The target is a DUF4160 domain-containing protein from Paraburkholderia.

Target sequence (residues named without a prefix): MPIIARIDGLIIVIYPHDHTPPHVHVLGPDGEIIYELNCPAGPVSIREVRGYSEREARKLAKRVNELVPFLCSAWKGIHA

Starting antibody Fv (residues prefixed VH or VL, numbered sequentially along each chain): VH: QVQLVQSGAEVKKPGASVKVSCKAFGYNFFTDIIHWVRQAPGQGLEWVGWIRNVFDSTRYAQKFQGRVTMTRDTSISTAYMELSRLRSDDTAVYYCARENGENRGALDSWGQGTMVTVSS VL: DIQMTQSPSSVSASVGDRVTIACQASQYVRNLLNWYQQRPGKAPQLLIYKASNLQSGVPSRFSGSGSGTDFTLTINSLQPEDFATYYCQQDRFKNVTFGGGTKLEIK

In silico complex, binder last:
Amino acid sequence: MPIIARIDGLIIVIYPHDHTPPHVHVLGPDGEIIYELNCPAGPVSIREVRGYSEREARKLAKRVNELVPFLCSAWKGIHA
Amino acid sequence: QVQLVQSGAEVKKPGASVKVSCKAFGYNFFTDIIHWVRQAPGQGLEWVGWIRNVFDSTRYAQKFQGRVTMTRDTSISTAYMELSRLRSDDTAVYYCARENGENRGALDSWGQGTMVTVSS
Amino acid sequence: DIQMTQSPSSVSASVGDRVTIACQASQYVRNLLNWYQQRPGKAPQLLIYKASNLQSGVPSRFSGSGSGTDFTLTINSLQPEDFATYYCQQDRFKNVTFGGGTKLEIK
């Protein structure tokens, strides 16, 4: 199961077959957002938004930024 | 590689229901998004809806709202589409398709299709 | 709801020709536009994703371009196996929308 974290009813996923640069998929009931992590320290960049607005993606990015060190470590561990 | 295998053809009378299954082979079914797309004979592709497996959340095209139910059973990696109160213009091939997890939004894996015929 | 309009609805061309197929979205979809090929009696197959990216295994004679609302699929040097119907599809919004299709017939 590639679920790395949960945030406000969304899930953060890292797929084993995804390629660099390091990124996460944030999946929701109605859509998803892909953030490039910009490891090791961020801040994240929005790669893609589907089903959500750009504003929603920018707002969520603030929360995802708080997890960047953890997410970068998880990416490295999955793709070592 | 992802493979989607659908249940066999169905012949139904008007007013009945049909439930089509779509079994996924491969990884990450739990985080997959399964779409249902139909095609009436000689016609184009028509999106019916999707289910986001991890959330058990669904979205249906307006014309099917109230008549379609999409479900999944993650223990057997199978998605289902049930269409009720069938009428002759529901005659179509019904495809399941998935976003190949990593290639978000595009439907790069399709089932073989299930012919549903609605006739008196 | 967002509409996807394809043109032409059908086109006849000869082997070796260059063919372009247009797709117009009624709303801005950024680059979230995909192209599919459907050969007679078969399920659709993905050709192009995110407007211009070639799916693995698709011949290089296929290409896609555009962004926003106007997109094109181009087939350079048409081959007999390219006889099919082509669909565009947007995935920006919660609902998915397909274009009406373009049937490519070989003269």
């Amino acid at each position: 199961m590639p679920i790395i974290a949960r945030i406000d009813g969304l899930i953060i996923v890292i797929y084993p077959h995804d390629h660099t640069p390091p990124h996460v998929h944030v999946l929701g009931p109605d859509g998803e957002i892909i953030y490039e992590l910009n490891c090791p320290a961020g801040p994240v960049s929005i790669r893609e938004v589907r089903g959500y607005s750009e504003r929603e993606a920018r707002k969520l990015a603030k929360r995802v930024n708080e997890l960047v060190p953890f997410l970068c470590s998880a990416w490295k561990g999955i793709h070592a | 590689q992802v493979q989607l295998v659908q249940s066999g053809a169905e012949v139904k009378k008007p007013g009945a229901s049909v439930k089509v299954s779509c079994k996924a082979f491969g990884y990450n079914f739990f985080t997959d998004i399964i779409h249902w797309v139909r095609q009436a004979p000689g016609q184009g592709l028509e999106w019916v809806g999707w289910i986001r497996n991890v959330f058990d959340s669904t979205r249906y095209a307006q014309k099917f709202q109230g008549r379609v139910t999409m479900t999944r059973d993650t223990s057997i990696s199978t998605a289902y589409m049930e269409l009720s109160r069938l009428r002759s213009d529901d005659t179509a091939v019904y495809y399941c398709a998935r976003e190949n997890g990593e290639n978000r939004g595009a439907l790069d894996s399709w089932g073989q299709g299930t012919m549903v015929t609605v006739s008196s | 709801d967002i509409q996807m309009t394809q043109s032409p609805s059908s086109v006849s061309a000869s082997v070796g020709d260059r063919v372009t197929i247009a797709c117009q979205a009624s709303q801005y979809v950024r680059n979230l536009l995909n192209w599919y090929q459907q050969r007679p009696g078969k399920a659709p197959q993905l050709l192009i994703y995110k407007a211009s990216n070639l799916q693995s295994g698709v011949p290089s004679r296929f290409s896609g371009s555009g962004s926003g609302t106007d997109f094109t699929l181009t087939i350079n040097s048409l081959q007999p196996e390219d006889f099919a119907t082509y669909y565009c599809q947007q995935d920006r919004f919660k609902n998915v929308t397909f274009g009406g299709g373009t049937k490519l017939e070989i003269k």

Every structure and effect on binding described here is computed, not measured.

## Trial 1

Q: VH G105 only grazes the target's R50. With VH G105->P, would the binder hold on more firmly?

A: No, predicted binding is about the same, so the start remains the running best. Proline rests against R50 and VL D91 gains a salt bridge to it, but losses at G31 and E32 may offset this.

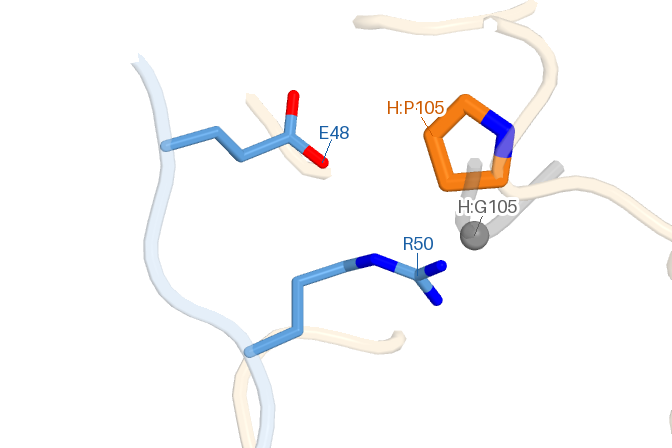
VH G105->P near E48 and R50, with the old side chain gray, the new one orange and target residues blue. Throughout, dashed lines are the polar contacts of just the one model drawn; a bond that most other predictions lack is treated as absent in the text.

## Trial 2

Q: VH T31 lightly brushes P2, I3, V13, Y15 and L27. Should I prioritize VH T31->L?

A: Yes, predicted binding rises sharply, making this the running best. Leucine settles against P2 and I3, and probably suits this greasy patch better than small, polar threonine.

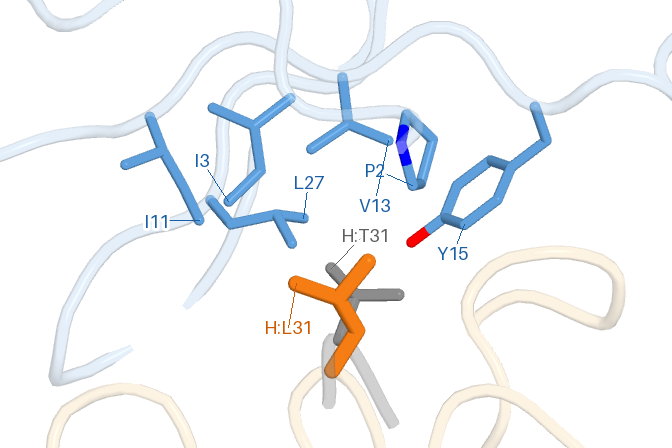
VH T31->L near P2, I3 and Y15.

## Trial 3

Q: VH R52 lies along P29, D30 and G31, while VL K94 contacts D30 and hydrogen-bonds to the G51 backbone. Would VH R52->Y / VL K94->N improve the binder?

A: Probably not; it is predicted to be worse. Both new side chains hardly reach the target, and either loss of contact could be responsible.

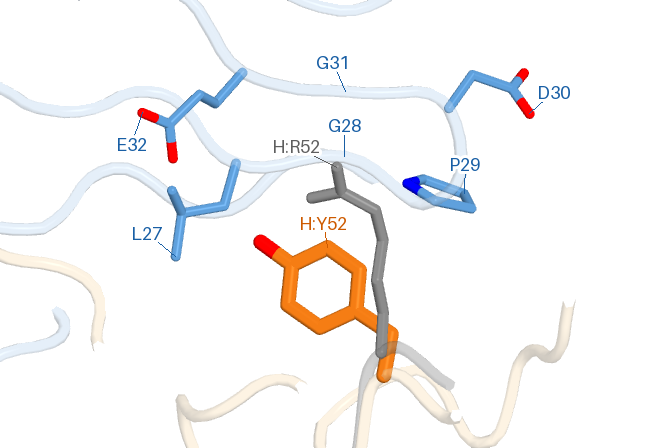
VH R52->Y beside target residues L27 through E32.

## Trial 4

Q: VH I33 has no lasting target contact, and VH E99 forms a salt bridge with R50. Tighter or looser after VH I33->W / VH E99->Y?

A: Tighter in the prediction, and both replacements carry forward. Tryptophan reaches D30 and G31, while tyrosine lies against R50 and hydrogen-bonds to it and E32. A neutral hydroxyl may suit this pair of opposite charges, though either replacement could supply the gain.

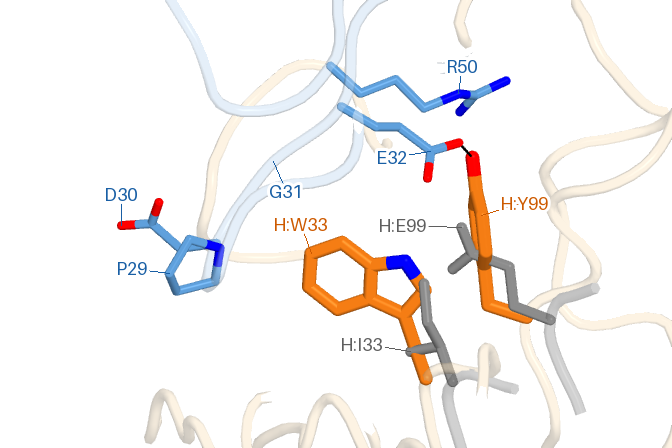
VH I33->W / VH E99->Y near D30, G31, E32 and R50.

## Trial 5

Q: VH R52 now touches L27, hydrogen-bonds to the G28 and G31 backbone, and pairs with E32. Would VH R52->W give a firmer hold?

A: No, the modelled hold weakens. Tryptophan covers I11 and L27 through P29, but the polar bonds disappear and VH F55 loses I11 and L27. The two rings may compete for one surface.

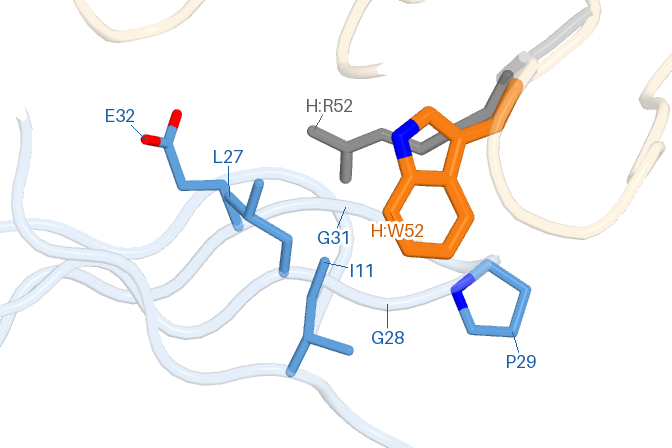
VH R52->W near I11, L27, G28 and P29.

## Trial 6

Q: VH G101 skims Y15, H25 and E32, while VL K94 pairs with D30 and bonds to the G51 backbone. Does VH G101->S / VL K94->R deserve priority?

A: Not particularly; computed binding is about level, and the running best stands. Arginine reproduces lysine's contacts. Serine hydrogen-bonds to Y15 and touches L27, and the contacts do not explain why this brings no gain.

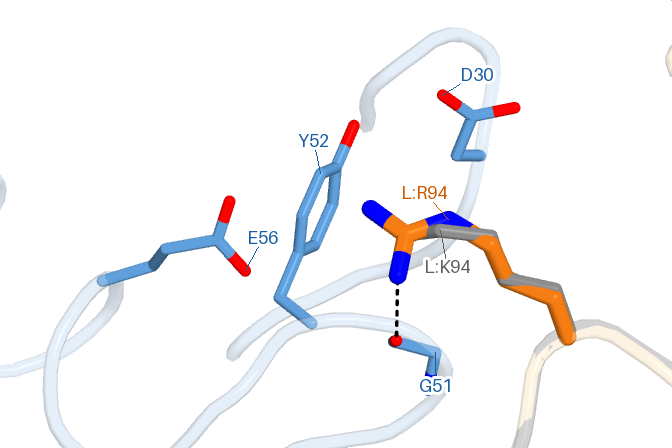
VL K94->R near D30 and G51.

## Trial 7

Q: VH F55 covers I11 and L27 through P29, and VH E102 rests on Y15 near the like-charged D18. Would VH F55->V / VH E102->D make a better binder?

A: Probably not; it looks far worse in the model. Valine keeps only I11, while aspartate loses Y15 yet stays near D18. Both shorter side chains seem to sacrifice useful packing.

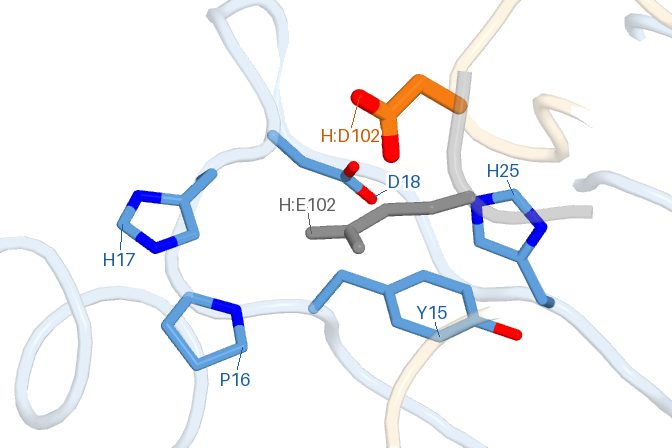
VH E102->D near Y15, H17 and D18.

## Trial 8

Q: VH S57 sits against P29 and hydrogen-bonds to its backbone. Tighter or looser after VH S57->L?

A: Much looser, by prediction. Leucine still touches P29 but has no hydroxyl for the bond, and VH W50 and VH R52 lose contacts too. This spot apparently needs a small, polar side chain.

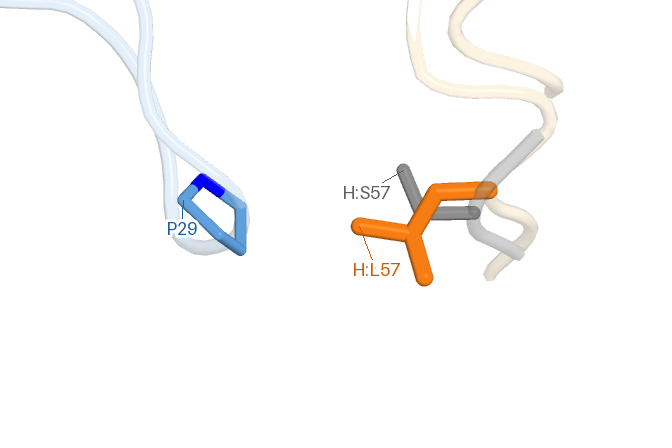
VH S57->L beside P29.

## Trial 9

Q: VH R52 bonds to the G28 and G31 backbone and pairs with E32; VL R30 bonds to the V49 backbone and pairs with E54. Would VH R52->N / VL R30->S hold the target more firmly?

A: Yes, predicted binding improves, giving a new running best. Asparagine hydrogen-bonds to the G28 and P29 backbone, while serine makes no stable contact. A compact fit to this turn may outweigh the lost salt bridges, but neither replacement is tested alone.

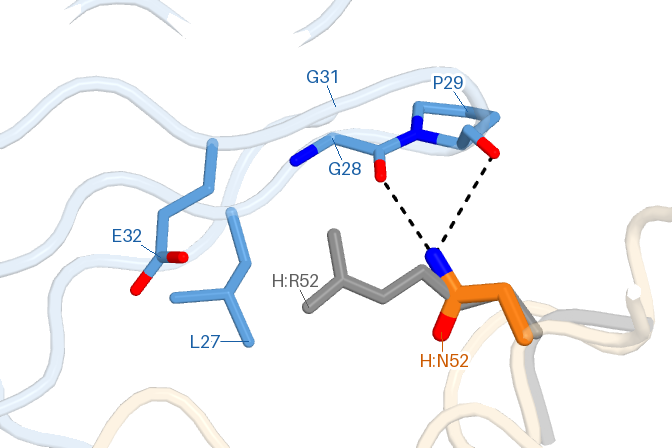
VH R52->N near G28, P29 and E32.

## Trial 10

Q: VH N52 bonds to the backbone at G28 and P29, and VH S57 at P29. Should I prioritize VH N52->G / VH S57->K?

A: No, expected binding falls steeply. Glycine loses touch with the target, while lysine contacts P29 and pairs with D30. That salt bridge seemingly cannot replace the backbone hydrogen bonds.

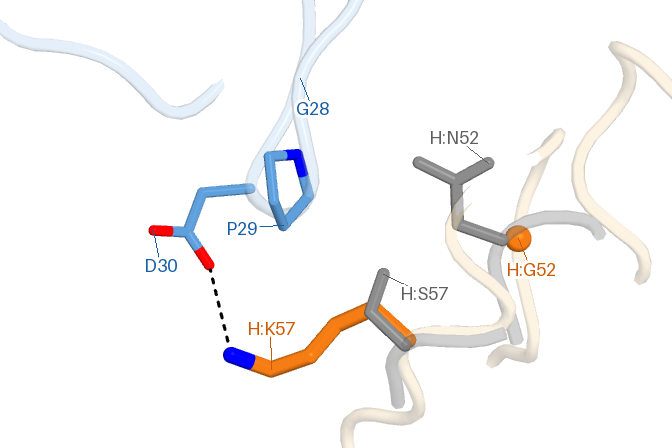
VH N52->G / VH S57->K near G28, P29 and D30.

## Trial 11

Q: VH L31 contacts P2 and Y15, and VH F55 spans L10, I11 and L27 through P29. Would VH L31->T / VH F55->R help?

A: Probably not; the prediction is far worse. VH T31 keeps Y15 but loses P2. Arginine bonds to the G9 and L27 backbone, while VH N52 and VH S57 each lose a hydrogen bond. Undoing trial 2 and putting charge on a nonpolar patch may both hurt.

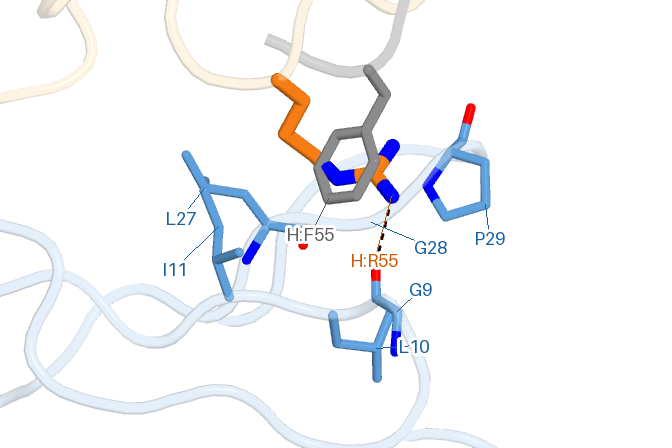
VH F55->R near G9, I11 and L27.

## Trial 12

Q: VH Y99 nestles against E32 and R50, hydrogen-bonding to both, and VL K94 contacts D30 and G51. Tighter or looser after VH Y99->L / VL K94->R?

A: Looser, as modelled. Arginine keeps lysine's contacts and adds a salt bridge to D30, but leucine makes no steady contact. Since trial 6 tolerates this arginine, losing tyrosine is the likelier cause.

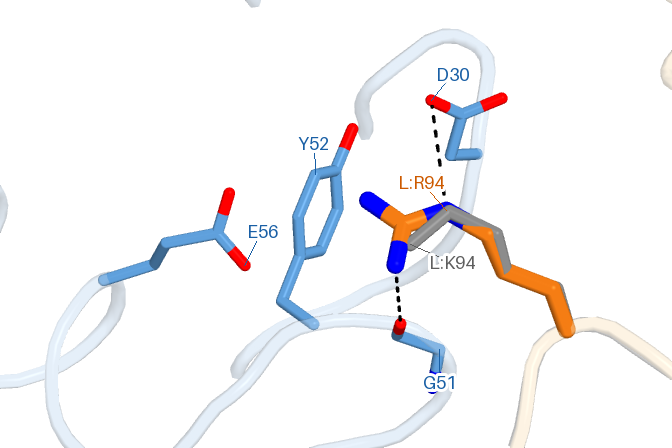
VL K94->R near D30, G51 and Y52.

## Trial 13

Q: VH G101 brushes Y15, H25 and E32, and VL D91 forms a salt bridge with R50. Would VH G101->I / VL D91->G strengthen the hold?

A: No, the predicted hold is far weaker. Isoleucine presses on L27 and E32, the salt bridge vanishes, and VH Y99 loses its bond to E32. Crowding, the missing charge or both may be responsible.

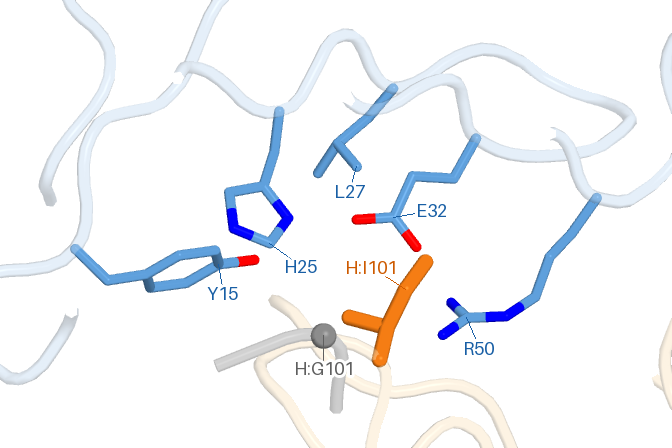
VH G101->I near L27 and E32.

## Trial 14

Q: VH L31 touches P2 and Y15, and VH F55 covers the patch around I11 and L27. Is VH L31->I / VH F55->E worth prioritizing?

A: No, computed binding drops sharply. Isoleucine contacts M1 and Y15, but glutamate only skims the patch. Swapping a ring for a charge on nonpolar surface is plausibly the larger cost.

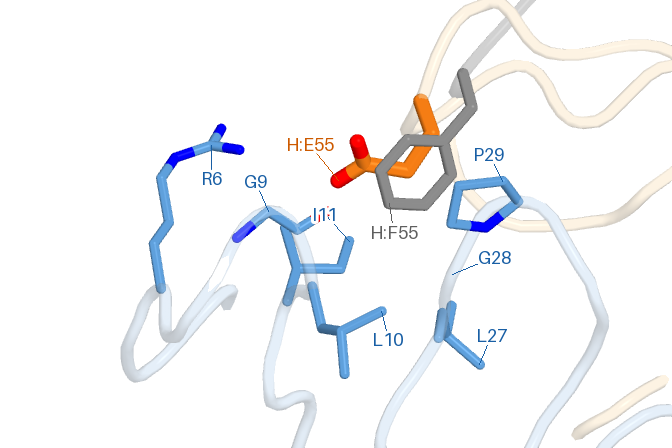
VH F55->E near R6, I11 and L27.

## Trial 15

Q: VH F55 reaches from L10 and I11 to P29, whose backbone bonds to VH S57. Would VH F55->V / VH S57->I improve things?

A: Probably not; the modelled result is far worse. The binder shifts, with valine on I3 and I11 and isoleucine on G28. Losing both ring and hydroxyl likely unseats it from P29.

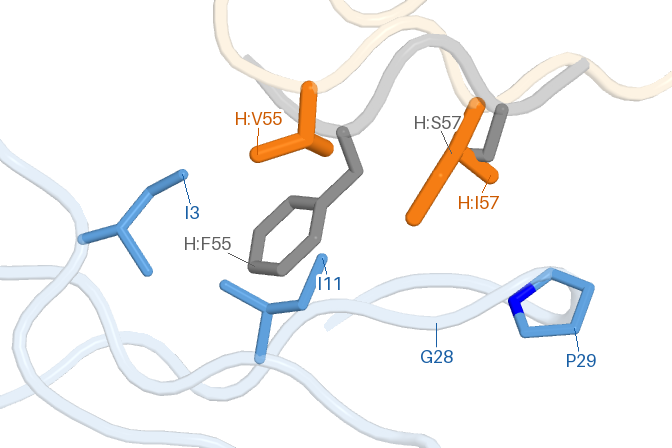
VH F55->V / VH S57->I near I3, I11, G28 and P29, with the old binder overlaid on the new pose.

## Trial 16

Q: VH F55 lies over I11, L27 and their neighbours, and the VH N103 backbone bonds to D18. Tighter or looser after VH F55->Y / VH N103->Y?

A: Neither, really, in the prediction, so the running best stays. VH Y55 keeps most of the packing and bonds to the G9, I11 and L27 backbone. VH Y103 loses D18 and merely grazes H17. The effects may cancel, or both be small.

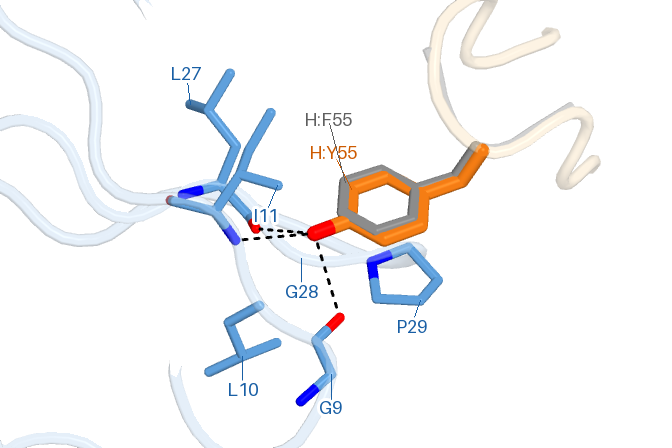
VH F55->Y near G9, I11 and L27.

## Trial 17

Q: VH Y99 bonds to E32 and R50, and VL L32 leans on E48 and R50. Would the binder grip more firmly with VH Y99->L / VL L32->F?

A: No, far less firmly by prediction. Phenylalanine keeps the same partners, while VH L99 scarcely reaches R50. The missing tyrosine probably hurts again, and the bulkier VL F32 may add to the cost.

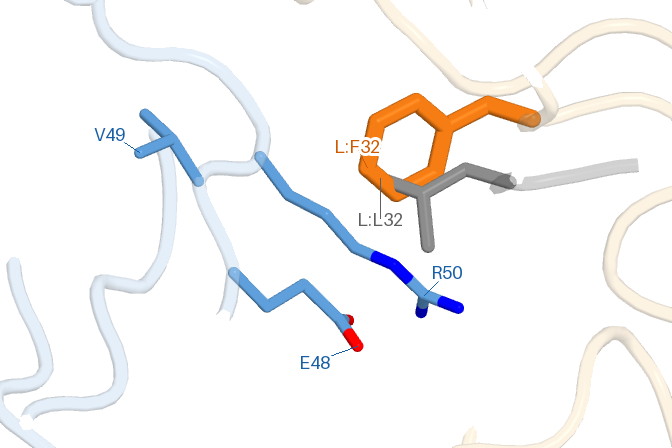
VL L32->F near E48, V49 and R50.

## Trial 18

Q: VH F55 covers the I11 and L27 patch, and VH Y99 engages E32 and R50. Should I prioritize VH F55->E / VH Y99->T?

A: No, predicted binding falls a long way. Glutamate retains only I11 and G28, threonine has no lasting contact, and the binder shifts, losing hydrogen bonds to G28 and P29. The rings may help anchor its position.

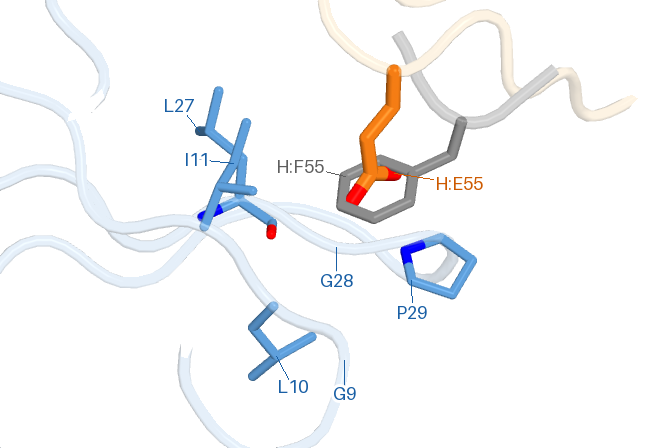
VH F55->E near I11, G28 and P29.

## The final design

The overall best comes from trial 9 and is predicted to bind far better than the start. It carries VH T31->L / VH I33->W / VH R52->N / VH E99->Y / VL R30->S.

Final sequence: VH: QVQLVQSGAEVKKPGASVKVSCKAFGYNFFLDWIHWVRQAPGQGLEWVGWINNVFDSTRYAQKFQGRVTMTRDTSISTAYMELSRLRSDDTAVYYCARYNGENRGALDSWGQGTMVTVSS VL: DIQMTQSPSSVSASVGDRVTIACQASQYVSNLLNWYQQRPGKAPQLLIYKASNLQSGVPSRFSGSGSGTDFTLTINSLQPEDFATYYCQQDRFKNVTFGGGTKLEIK

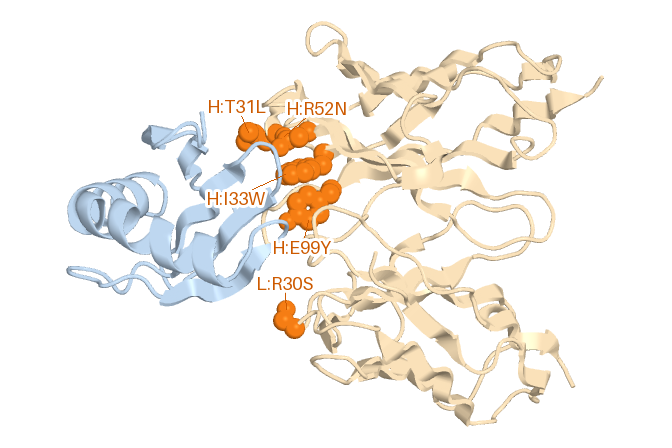
The final complex, with the target pale blue, the binder pale orange and side chains that differ from the start as orange spheres.

## What this target wants

The predictions favor nonpolar cover for the target's greasy patches: leucine at VH 31 against P2 and Y15, and an aromatic ring at VH 55 over I11 and L27. At the G28 to G31 turn, they favor small side chains that hydrogen-bond to backbone, VH N52 and VH S57, with VH W33 alongside. Around E32 and R50, they favor VH Y99, with VL D91 as a charge partner for R50. Of these, only VH L31 and VH S57 are supported by single replacements; the rest are inferred from paired ones.

The predictions argue against large rings at VH 52, bulk at VH 57, small or charged residues at VH 55, and leucine or threonine at VH 99. They also disfavor giving up backbone hydrogen bonds at the turn in exchange for a salt bridge.